# Mutations in an antibody Fv designed against a Caudoviricetes glutaredoxin

Target glutaredoxin: MNFTVYSKDGCPYCTQVKRVLDLCNFKYQEYKLDEHFDRFAFYEEFGGNATFPQILLNNKKLGGCTDTVKYLKEHNLLDGSRRHTS

Starting Fv: VH: QVQLVESGGGVVRPGRSLRLSCAASGFTISKYEFNWVRQAPGKGLEWVAYIDKDSKDKYYRDSVKGRFTISRDDSKNTLYLQMNSLRTEDTAVYYCARDPTGDRSSESEEDSTAVWGLGTTVTVSS VL: DIVMTQSPLSLSVTPGEPASISCRSSQSLSDDDGFDFLDWYLQKPGHSPQLLIYLDSRRASGVPDRFSGSGSGTEYTLKISRVEAEDVGVYYCMQDFLFPFTFGQGTKLEIK

Predicted structure:
């Protein structure tokens, strides 16, 4: 599974989604605003009303932090997280 | 064994500076997030600052913003809290704490355990 | 800032009896049907805090199964099924949903 996180500095939800992925023991590639892409490219890719963060799983757009957590829950990826042996 | 040890506390007058250190042993800090948490005498716990594993994301409680700086030096396996313009209300025991997150498999109990230091006391008085 | 309110603030329990501590947040600690970003800590007398429960209901490594967490949204509960002498100390809930992270006021547990 290859997660991608589009983030910016000073973005609490960007930090939080990375924490969720770490808690579930998923690796991710992070791209930051003004380091790897600009706002024009971001809105062109995700839409003019898009907010940070934006997360992809492989090439599927999941949405923001809330949408990503919902996706993980719906696909039983939260339960198979950091402590699946007990 | 996994351990965090804080140092650098002391008694200082208001307006002065201190730098707290948090030395890690038994693990490398490079893959972990950290928090500083403080406890005033006879009071509860109060979160102070956060730093992510790459030092790219830092957050502070409002009362210390602009005065305190959290940092890390992975080559020295040490976290720091630089405290400038100290006030009497900053008087507390200061703990550094490792979050239980990491890149390791969930089978690694060590990587999923929260670790707290023993604390170092900062007293700001005139 | 998310305000965390614990009750009771103090608790005296006969050994072997159950105990229950509640924590209420001023806003939801969950992203719809996802994780509940609520932790429980114990600070034993003279010691640093230790993690008991994270993500509402997950026991930290080495924590006895007599400790359990439950709840969602804005209301969370820590339960100890049978209190032992080693359980004395101050219990804190903490939210790590949004910065700044915040703790409840603490609940002191004593043995009767």
């Amino acid at each position: 599974m290859n997660f991608t996180v589009y983030s910016k500095d000073g973005c609490p939800y960007c930090t939080q989604v990375k924490r969720v992925l770490d808690l579930c023991n998923f690796k991710y590639q992070e791209y930051k605003l003004d380091e790897h892409f600009d706002r024009f490219a971001f809105y062109e890719e995700f839409g003019g009303n898009a907010t940070f963060p934006q997360i992809l799983l492989n090439n599927k757009k999941l949405g923001g932090c809330t949408d990503t957590v919902k996706y993980l829950k719906e696909h039983n990826l939260l339960d198979g997280s950091r402590r699946h042996t007990s | 064994q996994v351990q965090l040890v804080e140092s650098g506390g002391g008694v200082v007058r208001p307006g002065r500076s201190l730098r707290l250190s948090c030395a890690a042993s038994g693990f490398t800090i490079s893959k972990y997030e950290f928090n500083w948490v403080r406890q005033a005498p006879g009071k509860g716990l109060e979160w102070v600052a956060y730093i992510d594993k790459d030092s790219k994301d830092k957050y502070y409680r409002d009362s210390v913003k602009g005065r305190f700086t959290i940092s890390r030096d992975d080559s020295k396996n040490t976290l720091y809290l630089q405290m400038n313009s100290l006030r009497t209300e900053d008087t507390a025991v200061y703990y550094c704490a490792r979050d239980p997150t990491g890149d390791r498999s969930s089978e690694s109990e060590e990587d999923s355990t929260a670790v707290w230091g023993l604390g170092t006391t900062v007293t700001v008085s005139s | 800032d998310i305000v965390m309110t614990q009750s009771p603030l103090s608790l005296s329990v006969t050994p072997g009896e159950p105990a229950s501590i509640s924590c209420r947040s001023s806003q939801s600690l969950s992203d719809d049907d996802g994780f509940d970003f609520l932790d429980w800590y114990l600070q034993k007398p003279g010691h640093s805090p230790q993690l008991l429960i994270y993500l509402d209901s997950r026991r930290a490594s080495g924590v006895p199964d007599r400790f359990s967490g439950s709840g969602s949204g804005t209301e969370y509960t820590l339960k100890i099924s049978r209190v032992e002498a080693e359980d004395v100390g101050v219990y804190y809930c903490m939210q790590d949903f949004l910065f700044p992270f915040t703790f409840g006021q603490g609940t002191k547990l004593e043995i009767k």

The site centred on the target helix bearing Thr15, Gln16, Lys18, Arg19, Asp22 and Leu23. The heavy chain met its charged residues with salt bridges, while the light chain covered neighbouring side chains and reached a second helix at Thr66 and Lys73. Antibody residues carry the prefix H: or L: and are numbered sequentially along each chain; target residues have no prefix. All structures and outcomes were computed, and none was measured in the laboratory. Each variant was made from, and compared with, the best design up to that point, called the working design.

(1) L:D31L increased predicted affinity and was kept. In CDR-L1, the aspartate had hydrogen-bonded to Thr66, whereas the leucine lay against Gln16, Cys65 and Val69. Nonpolar packing apparently suited this spot better than a carboxylate, even though L:Asp33 lost its backbone hydrogen bond to Lys73.

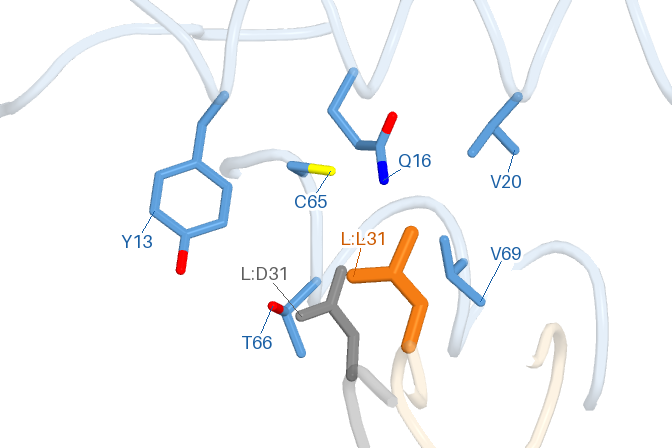
L:D31L, with the old side chain in gray, the new one in orange, and target residues including Gln16, Cys65, Thr66 and Val69 in blue. Only one of the repeated predictions is pictured each time, with dashes for its possible hydrogen bonds; the description keeps to bonds found in a majority of the models.

(2) H:S112Y+L:F37W left predicted affinity about the same and was not adopted. L:Phe37 had contacted Gln16, and the larger indole also reached Arg19, Val20 and Leu23. In CDR-H3, H:Tyr112 grazed Arg82, where the serine had no steady partner. The broader contact brought no net benefit.

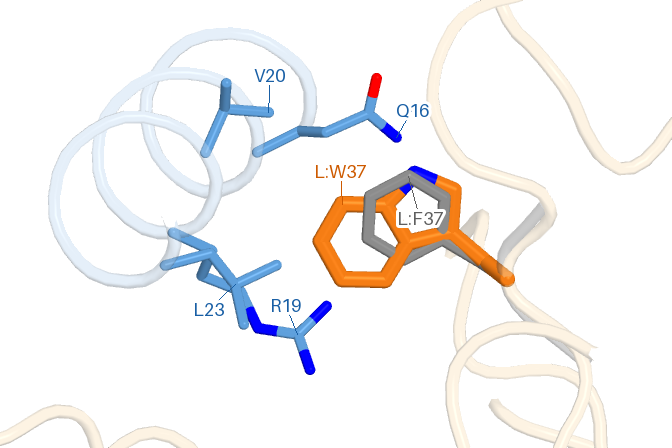
L:F37W beside target Gln16, Arg19, Val20 and Leu23.

(3) H:K53Y+H:S105I was a far poorer predicted binder and was discarded. H:Lys53 in CDR-H2 had formed a salt bridge with Asp22, and H:Ser105 in CDR-H3 had brushed Asn25. The variant could not be placed reliably on the target, so its new contacts were unknown.

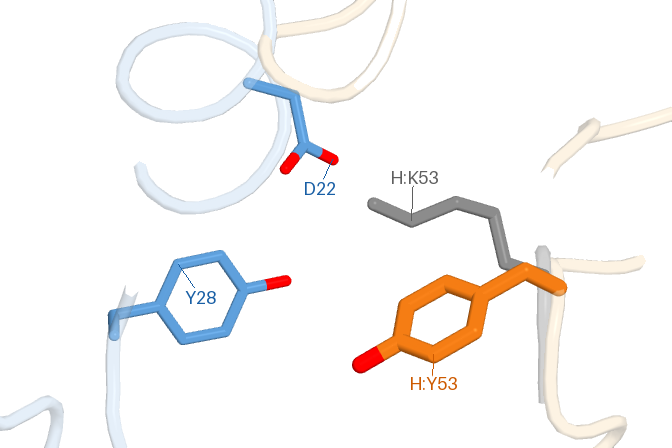
H:K53Y near target Asp22 and Tyr28, with the variant overlaid on the earlier pose.

(4) With H:T101D+H:R104T+L:L98W, predicted affinity decreased, and the working design stood. In CDR-H3, H:Thr101 had hydrogen-bonded to Arg19, but the aspartate found no steady partner despite its complementary charge. H:Arg104 had rested on Leu23, whereas threonine only skimmed Asn25 and Arg82. In CDR-L3, L:Trp98 added Pro12 to the leucine's contact with Tyr13. The pose shifted, and H:Tyr59 lost its packing against Pro12 and Thr15.

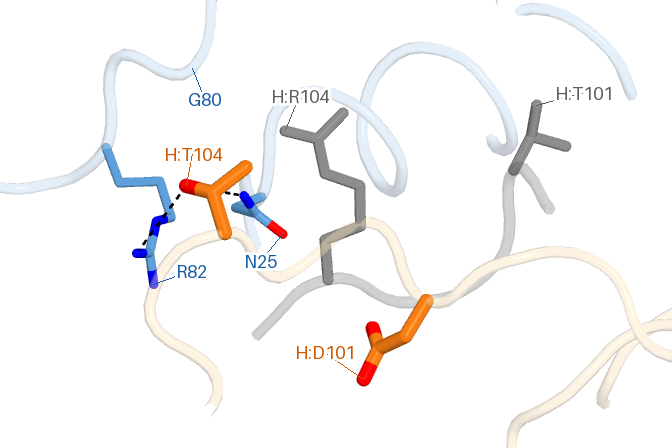
H:R104T+H:T101D with target Asn25, Gly80 and Arg82, the old binder overlaid on the new pose.

(5) H:K53Y alone sharply decreased predicted affinity and was dropped. Again no dependable pose emerged, showing that this mutation was enough to do the damage without H:S105I. A neutral tyrosine cannot form the salt bridge to Asp22, on which this working design probably relied.

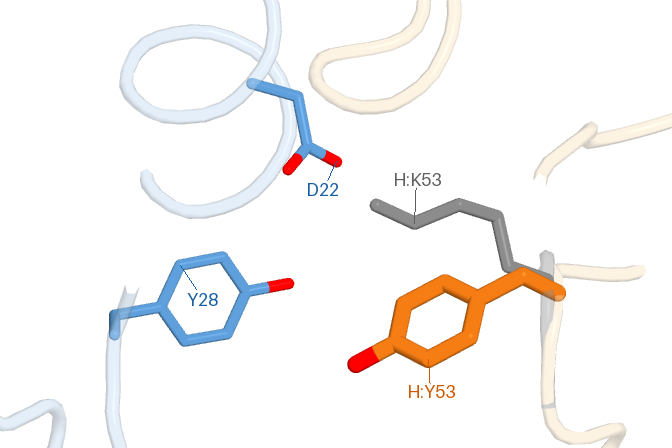
H:K53Y superimposed on the earlier pose, beside target Asp22 and Tyr28.

(6) H:D103R+H:S112Y+L:D96N was a better predicted binder and became the working design. In CDR-H3, H:Arg103 leaned on Leu23, where the aspartate had made no lasting contact; H:Tyr112, like the serine, made none. In CDR-L3, L:Asn96 exchanged a salt bridge with Arg19 for a backbone hydrogen bond, while L:Asp32 gained a salt bridge to Lys73. Arg19 already paired with H:Glu33 and H:Asp99, so a third carboxylate may have been dispensable, although no mutation could be credited individually.

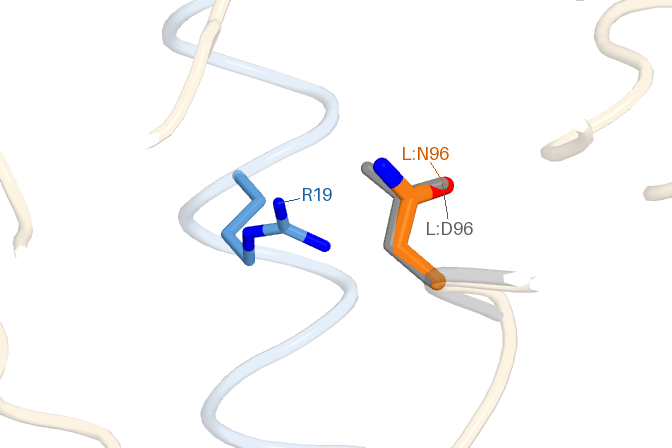
L:D96N next to target Arg19.

(7) H:Y50F+H:S106T+L:N96I+L:F101S decreased predicted affinity and was set aside. In CDR-H2, H:Tyr50 had pressed against Thr15, but phenylalanine merely grazed Arg19. L:Ser101 lost the phenylalanine's light contact with Arg19, and H:Glu33 stopped packing there too. L:Ile96 kept the backbone bond to Arg19 and added one to Gln16, while H:Thr106 traded a marginal contact with His84 for one with Asn25. Looser packing around Thr15 and Arg19 was a plausible cause.

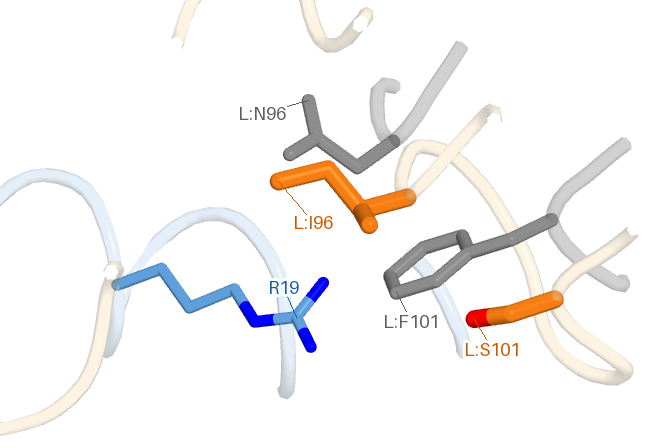
L:N96I+L:F101S around target Arg19.

(8) Predicted affinity decreased steeply with H:D57F+H:R103H+H:R104M, which was rejected. H:Asp57 in CDR-H2 had bridged to Lys18 and Lys32 and hydrogen-bonded to Thr15, none of which a phenyl ring can do. H:Arg103 had contacted Leu23, and H:Arg104 had brushed Arg82. The new complex was too uncertain to show which loss mattered.

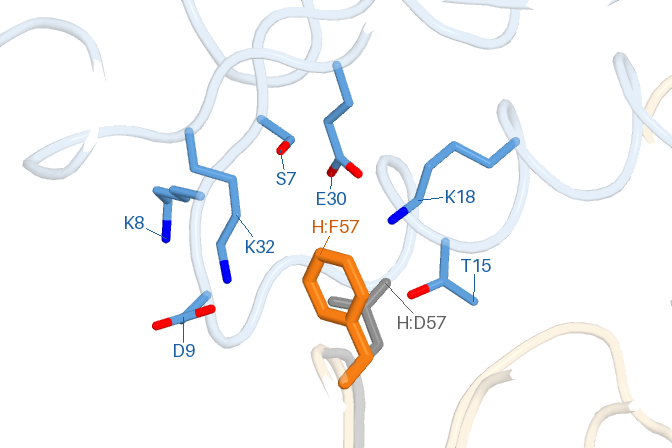
H:D57F among target Asp9, Thr15, Lys18 and Lys32.

(9) H:D57F+H:Y59R+L:G34E gave a poorer predicted binder and was not kept. H:Phe57 lay against Asp9, without the aspartate's salt bridges. H:Tyr59 had covered Pro12 and Thr15 and hydrogen-bonded to Thr15 and the Cys11 backbone, whereas arginine scarcely reached Gly10. L:Glu34 contacted Lys73 and Leu78, where glycine had only skimmed Leu78. The pose shifted, and the light chain's gains apparently failed to offset the losses in CDR-H2.

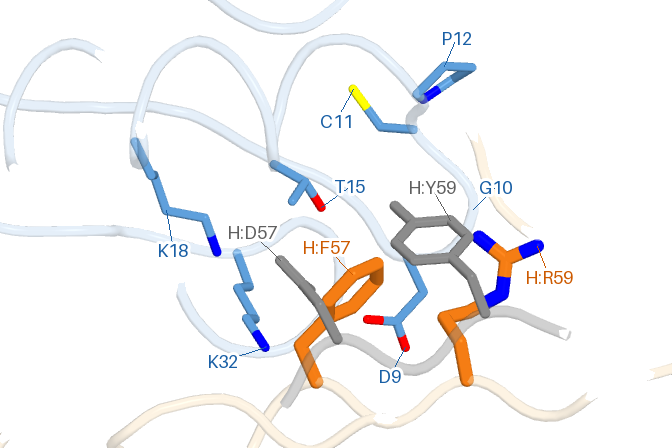
H:D57F+H:Y59R with target Asp9, Gly10, Cys11, Pro12, Thr15, Lys18 and Lys32.

(10) H:E33H+H:D99Y+H:T101E+L:D32Y was a much poorer predicted binder and went no further. It removed both carboxylates paired with Arg19, the salt bridge from L:Asp32 to Lys73, and a threonine in faint contact with Arg19 and Leu23. No reliable pose remained. Stripping Arg19 of its partners was a likely contributor, but was not tested separately.

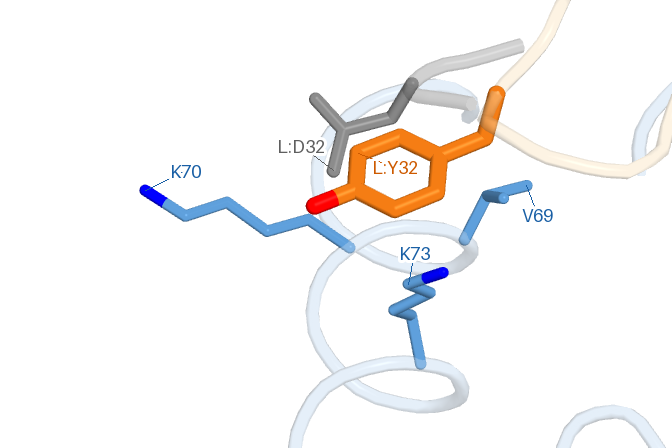
L:D32Y near target Val69, Lys70 and Lys73.

(11) H:K53Y, now applied to variant 6, greatly decreased predicted affinity and was discarded. The salt bridge to Asp22 gave way to a glancing contact with Glu30. H:Tyr59 also lost its hydrogen bond to Thr15, and H:Glu33 its packing against Arg19, suggesting a disturbance that spread beyond the mutated position.

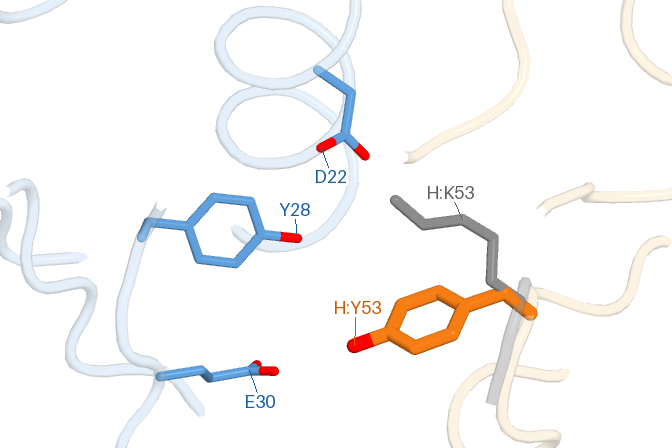
H:K53Y with target Asp22, Tyr28 and Glu30.

(12) H:K53Y+H:S105I, on the same background, was a poorer predicted binder and was not retained. H:Tyr53 gave up the Asp22 bridge and only brushed Tyr28. H:Ile105 lay along Asn25, Phe26 and Lys27, where serine had just reached Asn25. This added packing may explain why the decrease was milder than in variant 11.

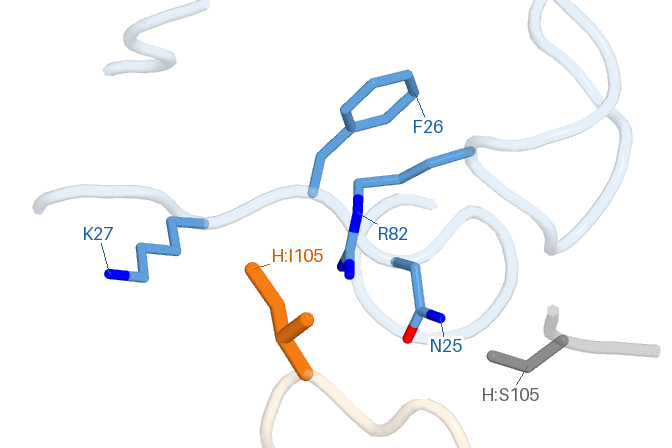
H:S105I with target Asn25, Phe26, Lys27 and Arg82, the old binder overlaid on the new pose.

(13) A large decrease in predicted affinity followed H:Y59R+H:Y112F+L:L31D+L:F35S, leaving the working design unchanged. The mutations removed the tyrosine bonded to Cys11 and Thr15, the leucine against Cys65 and Val69, and the phenyl ring over Leu23, Cys24 and Leu78. H:Tyr112 had lacked a steady contact. Polar side chains probably suited the hydrophobic patch badly, but the pose was too uncertain to confirm this.

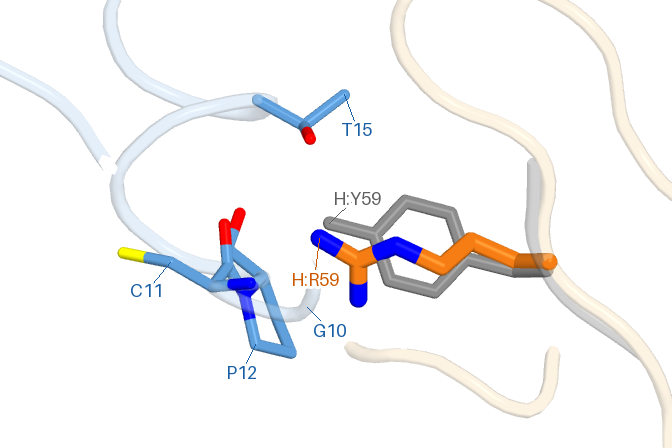
H:Y59R overlaid on the earlier pose, with target Gly10, Cys11, Pro12 and Thr15.

(14) L:F35L decreased predicted affinity, so the phenylalanine stayed. The CDR-L1 leucine kept Leu78 and gained Val69, but lost Leu23 and Cys24. Hydrophobicity alone seemed insufficient here, and the reach of the aromatic ring probably mattered.

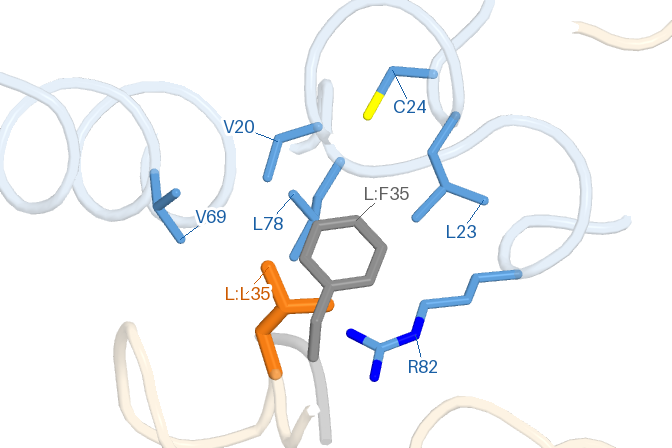
L:F35L among target Val20, Leu23, Cys24, Val69 and Leu78.

(15) Predicted affinity increased with L:F97L+L:F101W, and both CDR-L3 mutations were carried forward. L:Leu97 preserved the backbone hydrogen bond to Gln16. L:Trp101 settled against Arg19, which the phenylalanine had only grazed, although L:Asn96 lost its bond to that residue. An indole offers arginine a broad, electron-rich face, a plausible source of the gain, but neither mutation was tested alone.

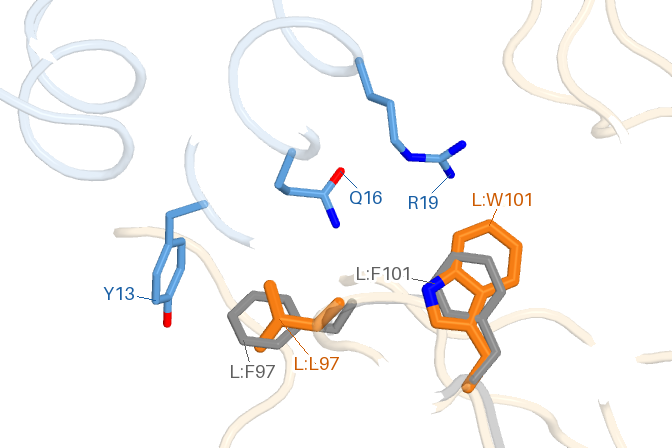
L:F97L+L:F101W beside target Tyr13, Gln16 and Arg19.

(16) H:K53Y+L:D32G+L:G34A+L:F37W proved a better predicted binder and was adopted. H:Tyr53 lost the Asp22 bridge and skimmed Tyr28, and L:Gly32 lost the Lys73 bridge, making only faint contacts along that helix. L:Ala34 turned a marginal contact with Lys73 into packing, L:Trp37 added Val20 to Gln16, and L:Leu31 regained Cys65. H:K53Y had been harmful earlier, and L:F37W had been part of a neutral pair. A better-fitting CDR-L1, perhaps helped by the mutations of variant 15, may have made the Asp22 bridge dispensable, but the contacts did not settle this.

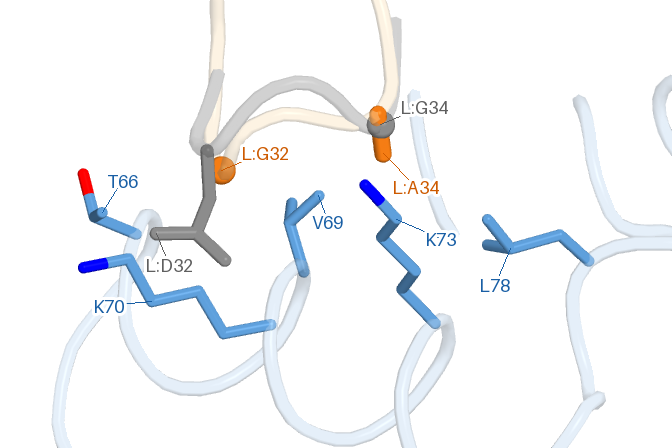
L:D32G+L:G34A with target Thr66, Val69, Lys70, Lys73 and Leu78.

Variant 16 was the best overall, a far better predicted binder than the starting Fv, with a confidently modelled interface. It carried H:K53Y+H:D103R+H:S112Y in the heavy chain and L:D31L+L:D32G+L:G34A+L:F37W+L:D96N+L:F97L+L:F101W in the light chain.

Final Fv: VH: QVQLVESGGGVVRPGRSLRLSCAASGFTISKYEFNWVRQAPGKGLEWVAYIDYDSKDKYYRDSVKGRFTISRDDSKNTLYLQMNSLRTEDTAVYYCARDPTGRRSSESEEDYTAVWGLGTTVTVSS VL: DIVMTQSPLSLSVTPGEPASISCRSSQSLSLGDAFDWLDWYLQKPGHSPQLLIYLDSRRASGVPDRFSGSGSGTEYTLKISRVEAEDVGVYYCMQNLLFPWTFGQGTKLEIK

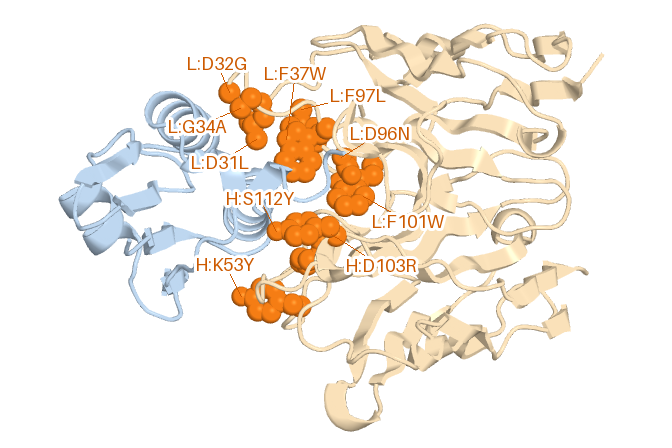
The whole final complex, with the target in pale blue, the binder in pale orange, and side chains that differ from the start as orange spheres.

The predictions favoured a binder that engaged three parts of this target. At Arg19, they favoured the carboxylates of H:Glu33 and H:Asp99 together with a large aromatic, L:Trp101. Around Thr15, they favoured the ring of H:Tyr50, the ring and hydrogen bonds of H:Tyr59, and an acid, H:Asp57, between Lys18 and Lys32. Over the hydrophobic surface of Val20, Leu23, Cys65, Val69 and Leu78, they favoured nonpolar CDR-L1 side chains. Single mutations supported L:Leu31 and L:Phe35, whereas the evidence for L:Ala34, L:Trp37 and the other positions came from combinations.

The predictions argued against replacing the heavy-chain acids, substituting arginine for H:Tyr59, or shrinking L:Phe35. They also favoured keeping H:Lys53 opposite Asp22 in the earlier designs, and tolerated tyrosine there only alongside further light-chain mutations.